The nanobody studied here covers a largely helical surface of a nitrile hydratase accessory protein from a Gammaproteobacteria bacterium, where nonpolar side chains lie among charged and polar ones. Every structure and every effect on binding comes from a computer prediction, and none has been measured.

The target's sequence is: MVSTNTSISKFFRNGKEPVFAAPWEAHAFALTVKLYEQGLFSWVEWSNSLGEAIATNAEAPYYESWLEALESLVLEKGVIEAQELMLGIASLKSNH

The starting nanobody's sequence is: QVQLVESGGGLVQAGGSLRLSCTASGRTSGIFYTAWFRQAPGKEREFLATVFVISGRTYYMDSVKGRFTISRDKGKNTVYLQMDSLKPEDTAVYYCTALSLGDGITDYWGQGTQVTVSS

The two are predicted to dock like this:
Amino acid sequence: MVSTNTSISKFFRNGKEPVFAAPWEAHAFALTVKLYEQGLFSWVEWSNSLGEAIATNAEAPYYESWLEALESLVLEKGVIEAQELMLGIASLKSNH
Amino acid sequence: QVQLVESGGGLVQAGGSLRLSCTASGRTSGIFYTAWFRQAPGKEREFLATVFVISGRTYYMDSVKGRFTISRDKGKNTVYLQMDSLKPEDTAVYYCTALSLGDGITDYWGQGTQVTVSS
Repeated sequence: MVSTNTSISKFFRNGKEPVFAAPWEAHAFALTVKLYEQGLFSWVEWSNSLGEAIATNAEAPYYESWLEALESLVLEKGVIEAQELMLGIASLKSNH
Repeated sequence: QVQLVESGGGLVQAGGSLRLSCTASGRTSGIFYTAWFRQAPGKEREFLATVFVISGRTYYMDSVKGRFTISRDKGKNTVYLQMDSLKPEDTAVYYCTALSLGDGITDYWGQGTQVTVSS
């Protein structure tokens, strides 16, 4: 079940609405929220992944760490869920 | 705004090897990952492997793990699928795909390349 309006605020940095320096940052944020809303990972899983990516390279720009966190989480979801994720992402923009 | 062209398909004997190439052109700076899929006649499209642009990390489905290797040529916008120990059930059209974040969230697909593995 998709929540209509409250999921996005969970992803705000320190509770503040994000400011994007480039379109790809906004698209990375949107993709992450969309995958969460589809149930592909929990908020706790996301939060842990992001925290680890930031801790690993504290000097990296925030949205580079964000993308590394998303990559790690997609990879850690395993064979069945990763396959479903890649097929689901591929189908979001195109008809069969 | 991204075009993907696969090459390297063909006919090969069981136990043999092929290397597929996928060259991306256009606005490639926003690509998040590149992946390989295949589709055999009468079957659904099957995800095989992916490589992520930032980290270079890879992921493989169990059906091809150990036999197929995805890799990326740094600086050439080319991703490869090395296929070893090929089996007749690997016969399919192989597709390269890329998810771009540069112009919305857009997946791009190549035209596909046929791989036929004979017994």

Residues are numbered sequentially along each chain, without an antibody numbering scheme. Substituted residues always belong to the nanobody, and the partners they touch belong to the target. Each mutant is built on and compared with the best design so far, called the template.

What happens when phenylalanine 32 to valine in CDR1 is combined with leucine 99 to phenylalanine, glycine 104 to aspartate and threonine 106 to arginine in CDR3? Phe32 rests against the target's Leu67, Leu70 and Glu71, and Leu99 against Ile89, while the other two make little contact. The modelled interface deteriorates sharply, and no reliable binding arrangement emerges. Valine may be too small to replace the ring, but the four effects cannot be separated.

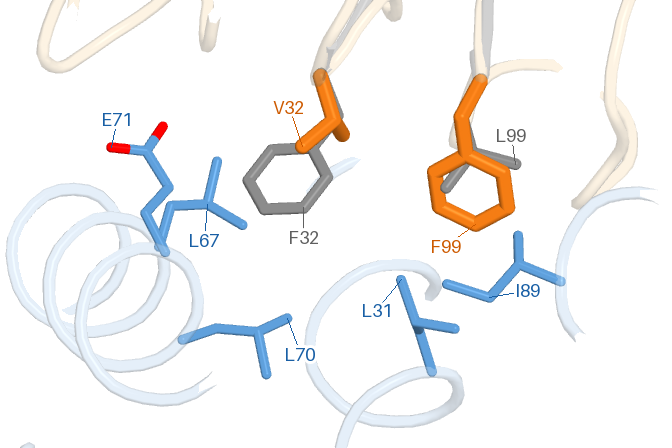
Phenylalanine 32 to valine and leucine 99 to phenylalanine are overlaid on the template's pose near Leu67, Leu70 and Ile89, with old side chains gray, new ones orange and target residues blue. Here and below, any dashes link polar atoms that lie close in one sampled model; only those that persist from model to model count as bonds in the text.

What does arginine 57 to leucine do in CDR2? The arginine forms a salt bridge with Glu71, hydrogen bonds to Ser72 and the Glu68 backbone, and lies against Leu75. The modelled interface plainly deteriorates, leaving the pose uncertain. Leucine has neither charge nor side-chain hydrogen bond donors, so losing this polar network is the likely cause.

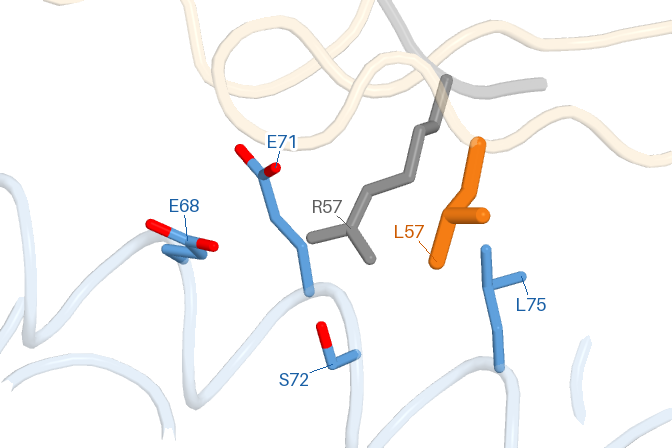
Arginine 57 to leucine is shown with the target's Glu68, Glu71, Ser72 and Leu75.

How does a mutant fare with threonine 50 to aspartate, tyrosine 59 to tryptophan, glycine 102 to tyrosine and threonine 106 to isoleucine? Thr50 touches Met86, and Tyr59 leans on Val79 and hydrogen bonds to its backbone. Gly102 only grazes His27, and Thr106 has no lasting partner. There is a large deterioration in the modelled interface, with no dependable pose. A charge beside methionine or the added bulk could be responsible.

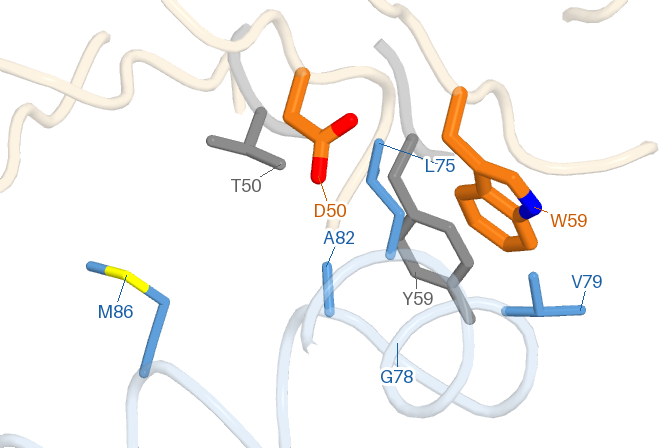
Tyrosine 59 to tryptophan and threonine 50 to aspartate appear near the target's Leu75, Val79 and Met86.

What follows from tyrosine 59 to arginine, which replaces the ring and hydroxyl that meet Val79? The modelled interface is essentially unchanged. Arg59 lies against Leu75, and the nanobody's Ser55 gains a backbone hydrogen bond to Glu71, while Arg57 loses its salt bridge and Thr50 leaves Met86. Gains and losses seem to balance, and the template is retained.

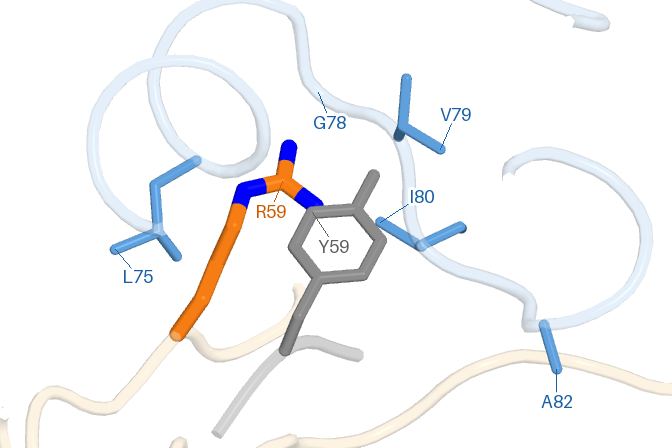
Tyrosine 59 to arginine is drawn beside the target's Leu75, Val79 and Ile80.

What is the effect of aspartate 103 to glutamate, at a CDR3 position that just brushes His27? The modelled interface holds steady. Glutamate remains as peripheral as aspartate, which probably explains why its extra length matters little. The nanobody's Gly104 gains a backbone hydrogen bond to His27 and its Met61 leaves Gln83, but the substitution is not kept.

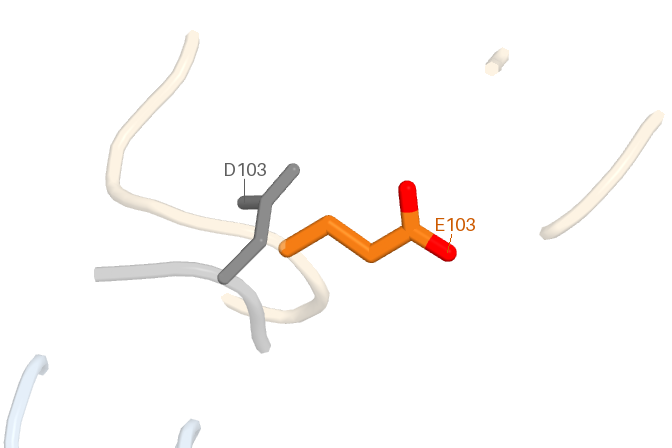
Aspartate 103 to glutamate is shown with no target residue near enough to draw.

How does the complex respond to phenylalanine 52 to leucine, where the CDR2 ring sits against Glu71 and Leu75? The modelled interface deteriorates severely, and the nanobody can no longer be placed with confidence. Both side chains are hydrophobic, so the size and flat shape of phenylalanine probably matter here.

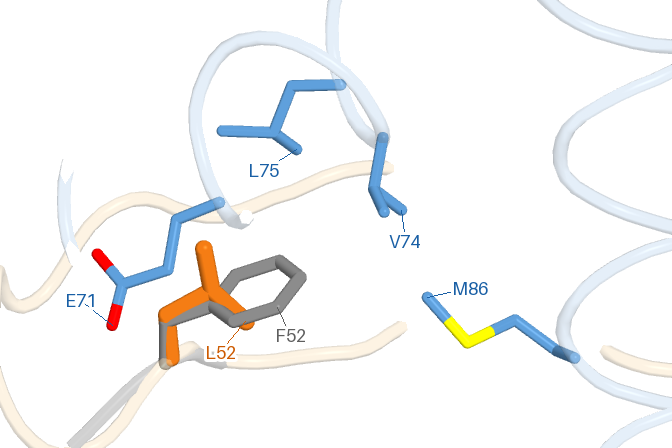
Phenylalanine 52 to leucine is overlaid on the template's pose near the target's Glu71, Val74 and Leu75.

What comes of phenylalanine 52 to histidine, serine 55 to glutamate, tyrosine 59 to isoleucine and isoleucine 105 to glutamate together? Phe52 and Tyr59 have the partners just described, Ser55 hydrogen bonds to Glu71, and Ile105 touches Ala30 and Leu31. The modelled interface deteriorates greatly and has no trustworthy pose. One new carboxylate could repel Glu71 and the other faces nonpolar residues, though neither is tested alone.

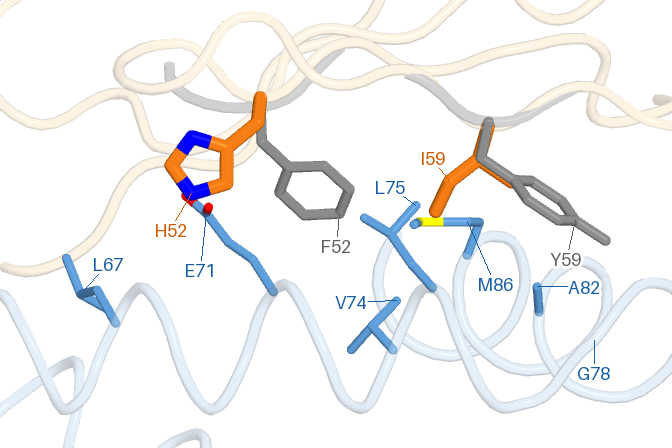
Tyrosine 59 to isoleucine and phenylalanine 52 to histidine are overlaid on the template's pose near the target's Glu71, Val74 and Leu75.

What about tyrosine 59 to glutamate, which puts a negative charge in place of the ring at Val79? The modelled interface improves greatly, and this mutant becomes the template. Glu59 still touches Val79, without the hydrogen bond, and the pose shifts. The nanobody's Leu4 gains a backbone hydrogen bond to Asn95, Phe32 reaches Met86 and Tyr33 reaches Gln83, while Phe37 leaves Leu87 and both Phe47 and Thr50 leave Met86. Glutamate's own contact does not explain the gain, which may come from the repositioning.

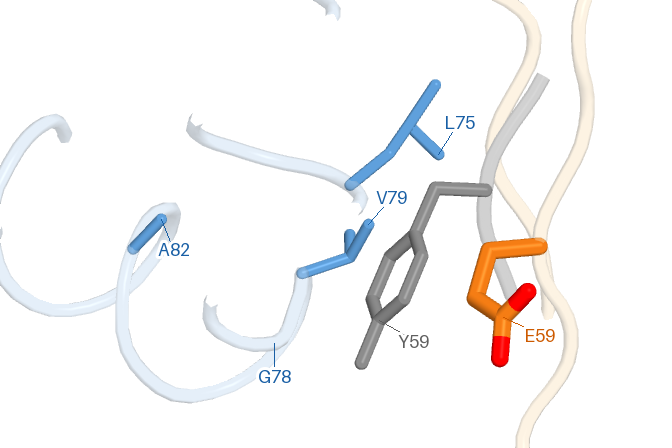
Tyrosine 59 to glutamate appears with the target's Leu75, Gly78, Val79 and Ala82.

On this template, what does arginine 57 to tyrosine do? The arginine still pairs with Glu71, hydrogen bonds to Ser72 and touches Leu75. A steep deterioration of the modelled interface follows, with no credible pose. Tyrosine can donate a hydrogen bond, but presumably cannot replace arginine's charge and flexible reach.

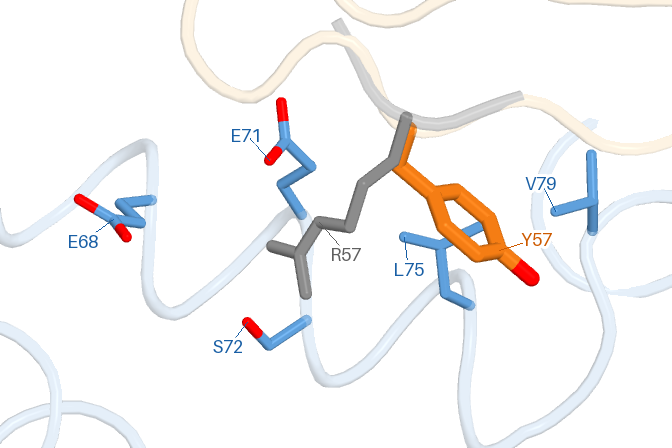
Arginine 57 to tyrosine is overlaid on the template's pose near the target's Glu71, Ser72 and Leu75.

How does aspartate 107 to tyrosine play out? This CDR3 residue now contacts Leu87 and Leu92, and its backbone hydrogen bonds to the backbones of Ser91 and Lys93. The modelled interface stays about level, so the template stands. Tyr107 keeps all these contacts, probably because backbone pairing depends little on the side chain. Elsewhere, the nanobody's Ile105 gains Ala30, while Phe32 loses Met86 and Trp109 loses Leu92.

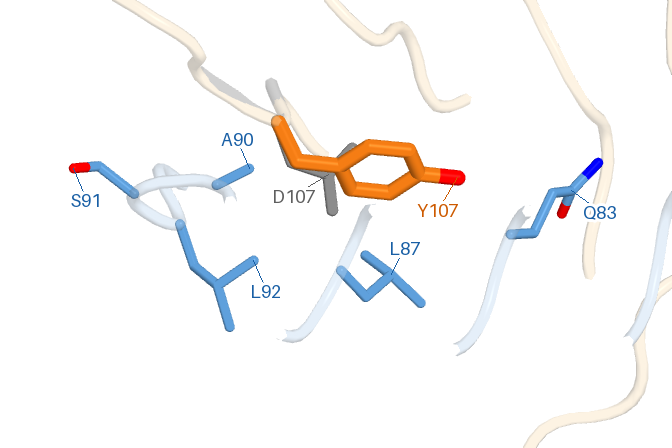
Aspartate 107 to tyrosine is shown beside the target's Leu87, Ser91 and Leu92.

What results from leucine 99 to arginine, now that this leucine rests on Met86? The modelled interface deteriorates drastically, and no convincing pose is found. The surrounding target surface is largely nonpolar, so burying a positive charge there is probably costly.

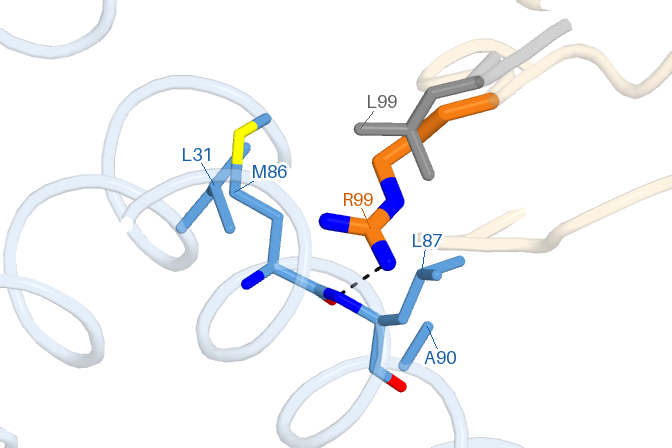
Leucine 99 to arginine is drawn with the target's Leu31, Met86, Leu87 and Ala90.

What is the joint effect of phenylalanine 52 to isoleucine, arginine 57 to glutamate, isoleucine 105 to valine and tyrosine 108 to valine? Phe52 covers Glu71, Val74 and Leu75, and Arg57 pairs with Glu71. Ile105 nestles among His27, Leu31, Ile89 and Ala90, and Tyr108 touches Lys93. The modelled interface deteriorates heavily, without a settled pose. Three side chains shrink and the fourth reverses its charge beside Glu71, so several causes are plausible.

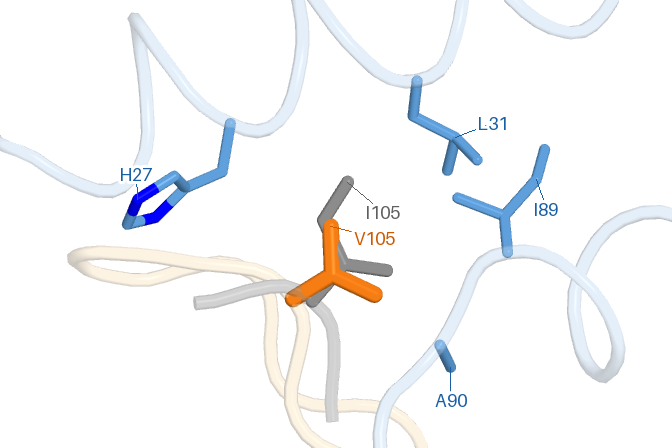
Isoleucine 105 to valine is overlaid on the template's pose among the target's His27, Leu31, Ile89 and Ala90.

Where do phenylalanine 32 to isoleucine, phenylalanine 52 to tyrosine, leucine 101 to serine and isoleucine 105 to phenylalanine lead? Phe32 contacts Leu67, Leu70, Glu71 and Met86, while Leu101 lies against Trp24, His27, Ala28 and Leu67. Phe52 and Ile105 sit as before. The modelled interface deteriorates markedly, and the placement becomes unreliable. Serine may leave a gap and the larger side chains may crowd their sites, but no single culprit is identifiable.

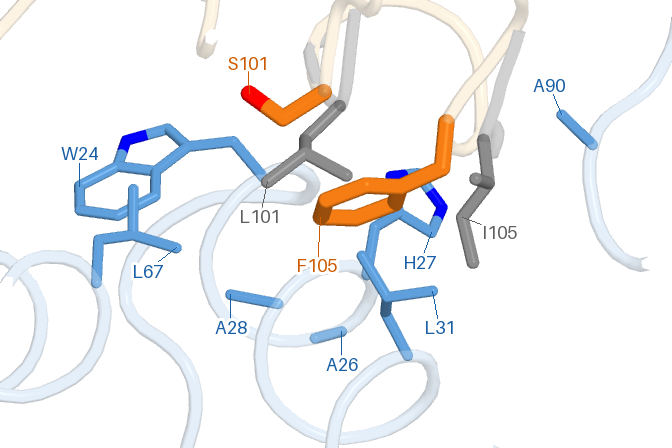
Isoleucine 105 to phenylalanine and leucine 101 to serine are overlaid on the template's pose near the target's Trp24, His27 and Leu31.

What happens with isoleucine 54 to valine, serine 55 to histidine, threonine 58 to leucine and aspartate 107 to leucine? Ile54 touches Leu67, Ser55 hydrogen bonds to Glu71 through both side chain and backbone, Thr58 skims Leu75, and Asp107 pairs with the target strand. The modelled interface deteriorates sharply, although most contacts survive. His55 lies against Glu68 and Glu71 but lacks the backbone bond. The nanobody's Leu101 leaves Trp24 and Leu67, and Phe32 leaves Met86. These losses may contribute, without fully explaining so large a drop.

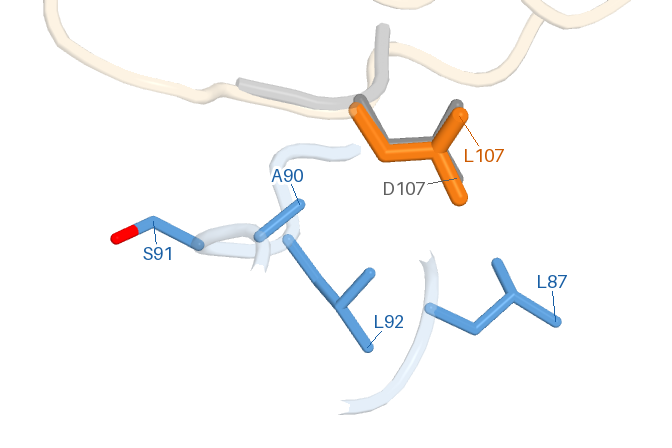
Aspartate 107 to leucine appears beside the target's Leu87, Ser91 and Leu92.

How does aspartate 107 to phenylalanine compare, at the position that meets Leu87, Leu92 and the strand backbone? The modelled interface shows no appreciable change, and the template remains. Phe107 preserves those contacts, while the nanobody's Ile105 gains Ala30, Trp109 loses Leu92 and Gln111 loses Asn95. Again, the backbone seems to matter more than the side chain.

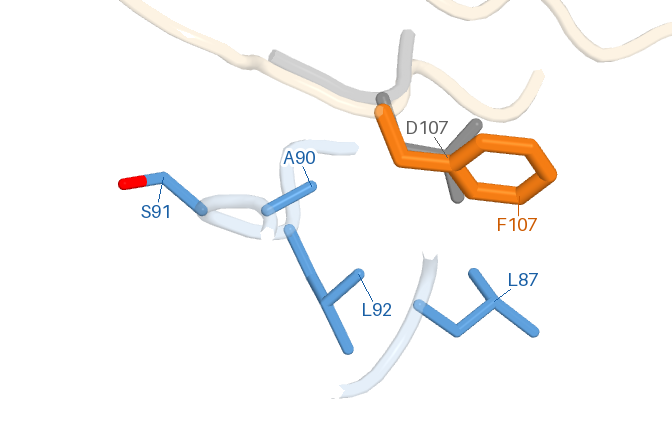
Aspartate 107 to phenylalanine is shown with the target's Leu87, Ala90, Ser91 and Leu92.

What do alanine 35 to isoleucine, leucine 99 to asparagine, glycine 104 to threonine and threonine 106 to histidine produce? Ala35 and Gly104 lightly touch Gln83 and His27 respectively, Leu99 rests on Met86, and Thr106 on Lys93. The modelled interface clearly deteriorates. The pose shifts, with Ile35 against Val79 and Ile80, and Asn99 hydrogen bonding to Gln83 while still touching Met86. Thr104 and His106 find no stable partner, and the nanobody's Leu4 loses its bond to Asn95. The new contacts apparently fail to repay what the shift costs.

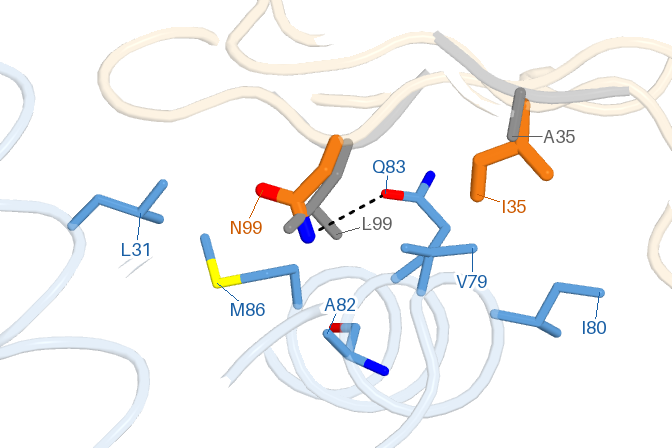
Leucine 99 to asparagine and alanine 35 to isoleucine are shown near the target's Val79, Gln83 and Met86, with the template overlaid on the mutant's pose.

What is the outcome of valine 53 to glycine, leucine 99 to tyrosine, glycine 102 to serine and aspartate 107 to tyrosine? Val53 is at the edge of Glu71, Leu99 rests on Met86, Gly102 grazes Pro23, Trp24 and His27, and Asp107 pairs with the strand. The modelled interface plainly improves, and all four substitutions are carried forward. Tyr99 spans Leu31, Met86 and Ala90 and hydrogen bonds to the Met86 backbone. Gly53 makes a backbone hydrogen bond to Glu71, while Ser102 and Tyr107 keep their predecessors' contacts. A few contacts lapse, including that of the nanobody's Trp109 with Leu92. Since Tyr107 alone is neutral, positions 53 and 99 are plausible sources of the gain, but neither is isolated.

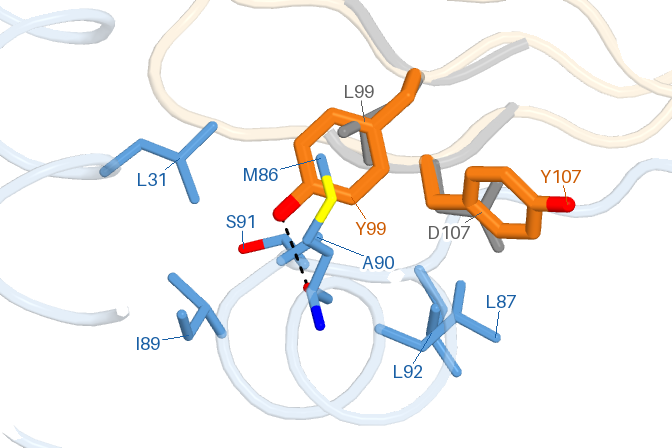
Aspartate 107 to tyrosine and leucine 99 to tyrosine appear with the target's Leu31, Met86, Leu87 and Leu92.

This mutant is the best design overall, carrying Gly53, Glu59, Tyr99, Ser102 and Tyr107. Its modelled interface is confidently predicted and greatly improved over the start.

Its sequence is: QVQLVESGGGLVQAGGSLRLSCTASGRTSGIFYTAWFRQAPGKEREFLATVFGISGRTEYMDSVKGRFTISRDKGKNTVYLQMDSLKPEDTAVYYCTAYSLSDGITYYWGQGTQVTVSS

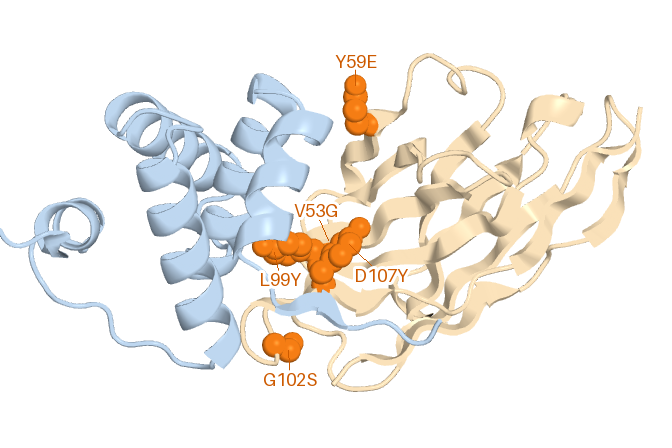
The whole final complex has the target in pale blue and the nanobody in pale orange, with side chains that differ from the start as orange spheres.

For this target, the predictions favor a binder that surrounds Glu71 with hydrogen bond donors and covers the nonpolar helical surface nearby. Nanobody position 57 calls for arginine, supported by Ser55 and the backbones of residues 53 to 55. Position 52 calls for phenylalanine against the target's Val74 and Leu75, and glutamate is the best residue tried at 59. The nanobody's Phe32, Leu101 and Ile105 supply further hydrophobic packing, although they are changed only in combinations. Tyrosine at 99 appears to suit the patch around Met86, offering both a ring and a hydrogen bond.

The backbones of nanobody residues 105, 107 and 109 pair with the target's Ser91 and Lys93, and position 107 accepts aspartate, tyrosine or phenylalanine. The predictions disfavor removing the positive charge at 57, shrinking the ring at 52 or placing arginine at 99.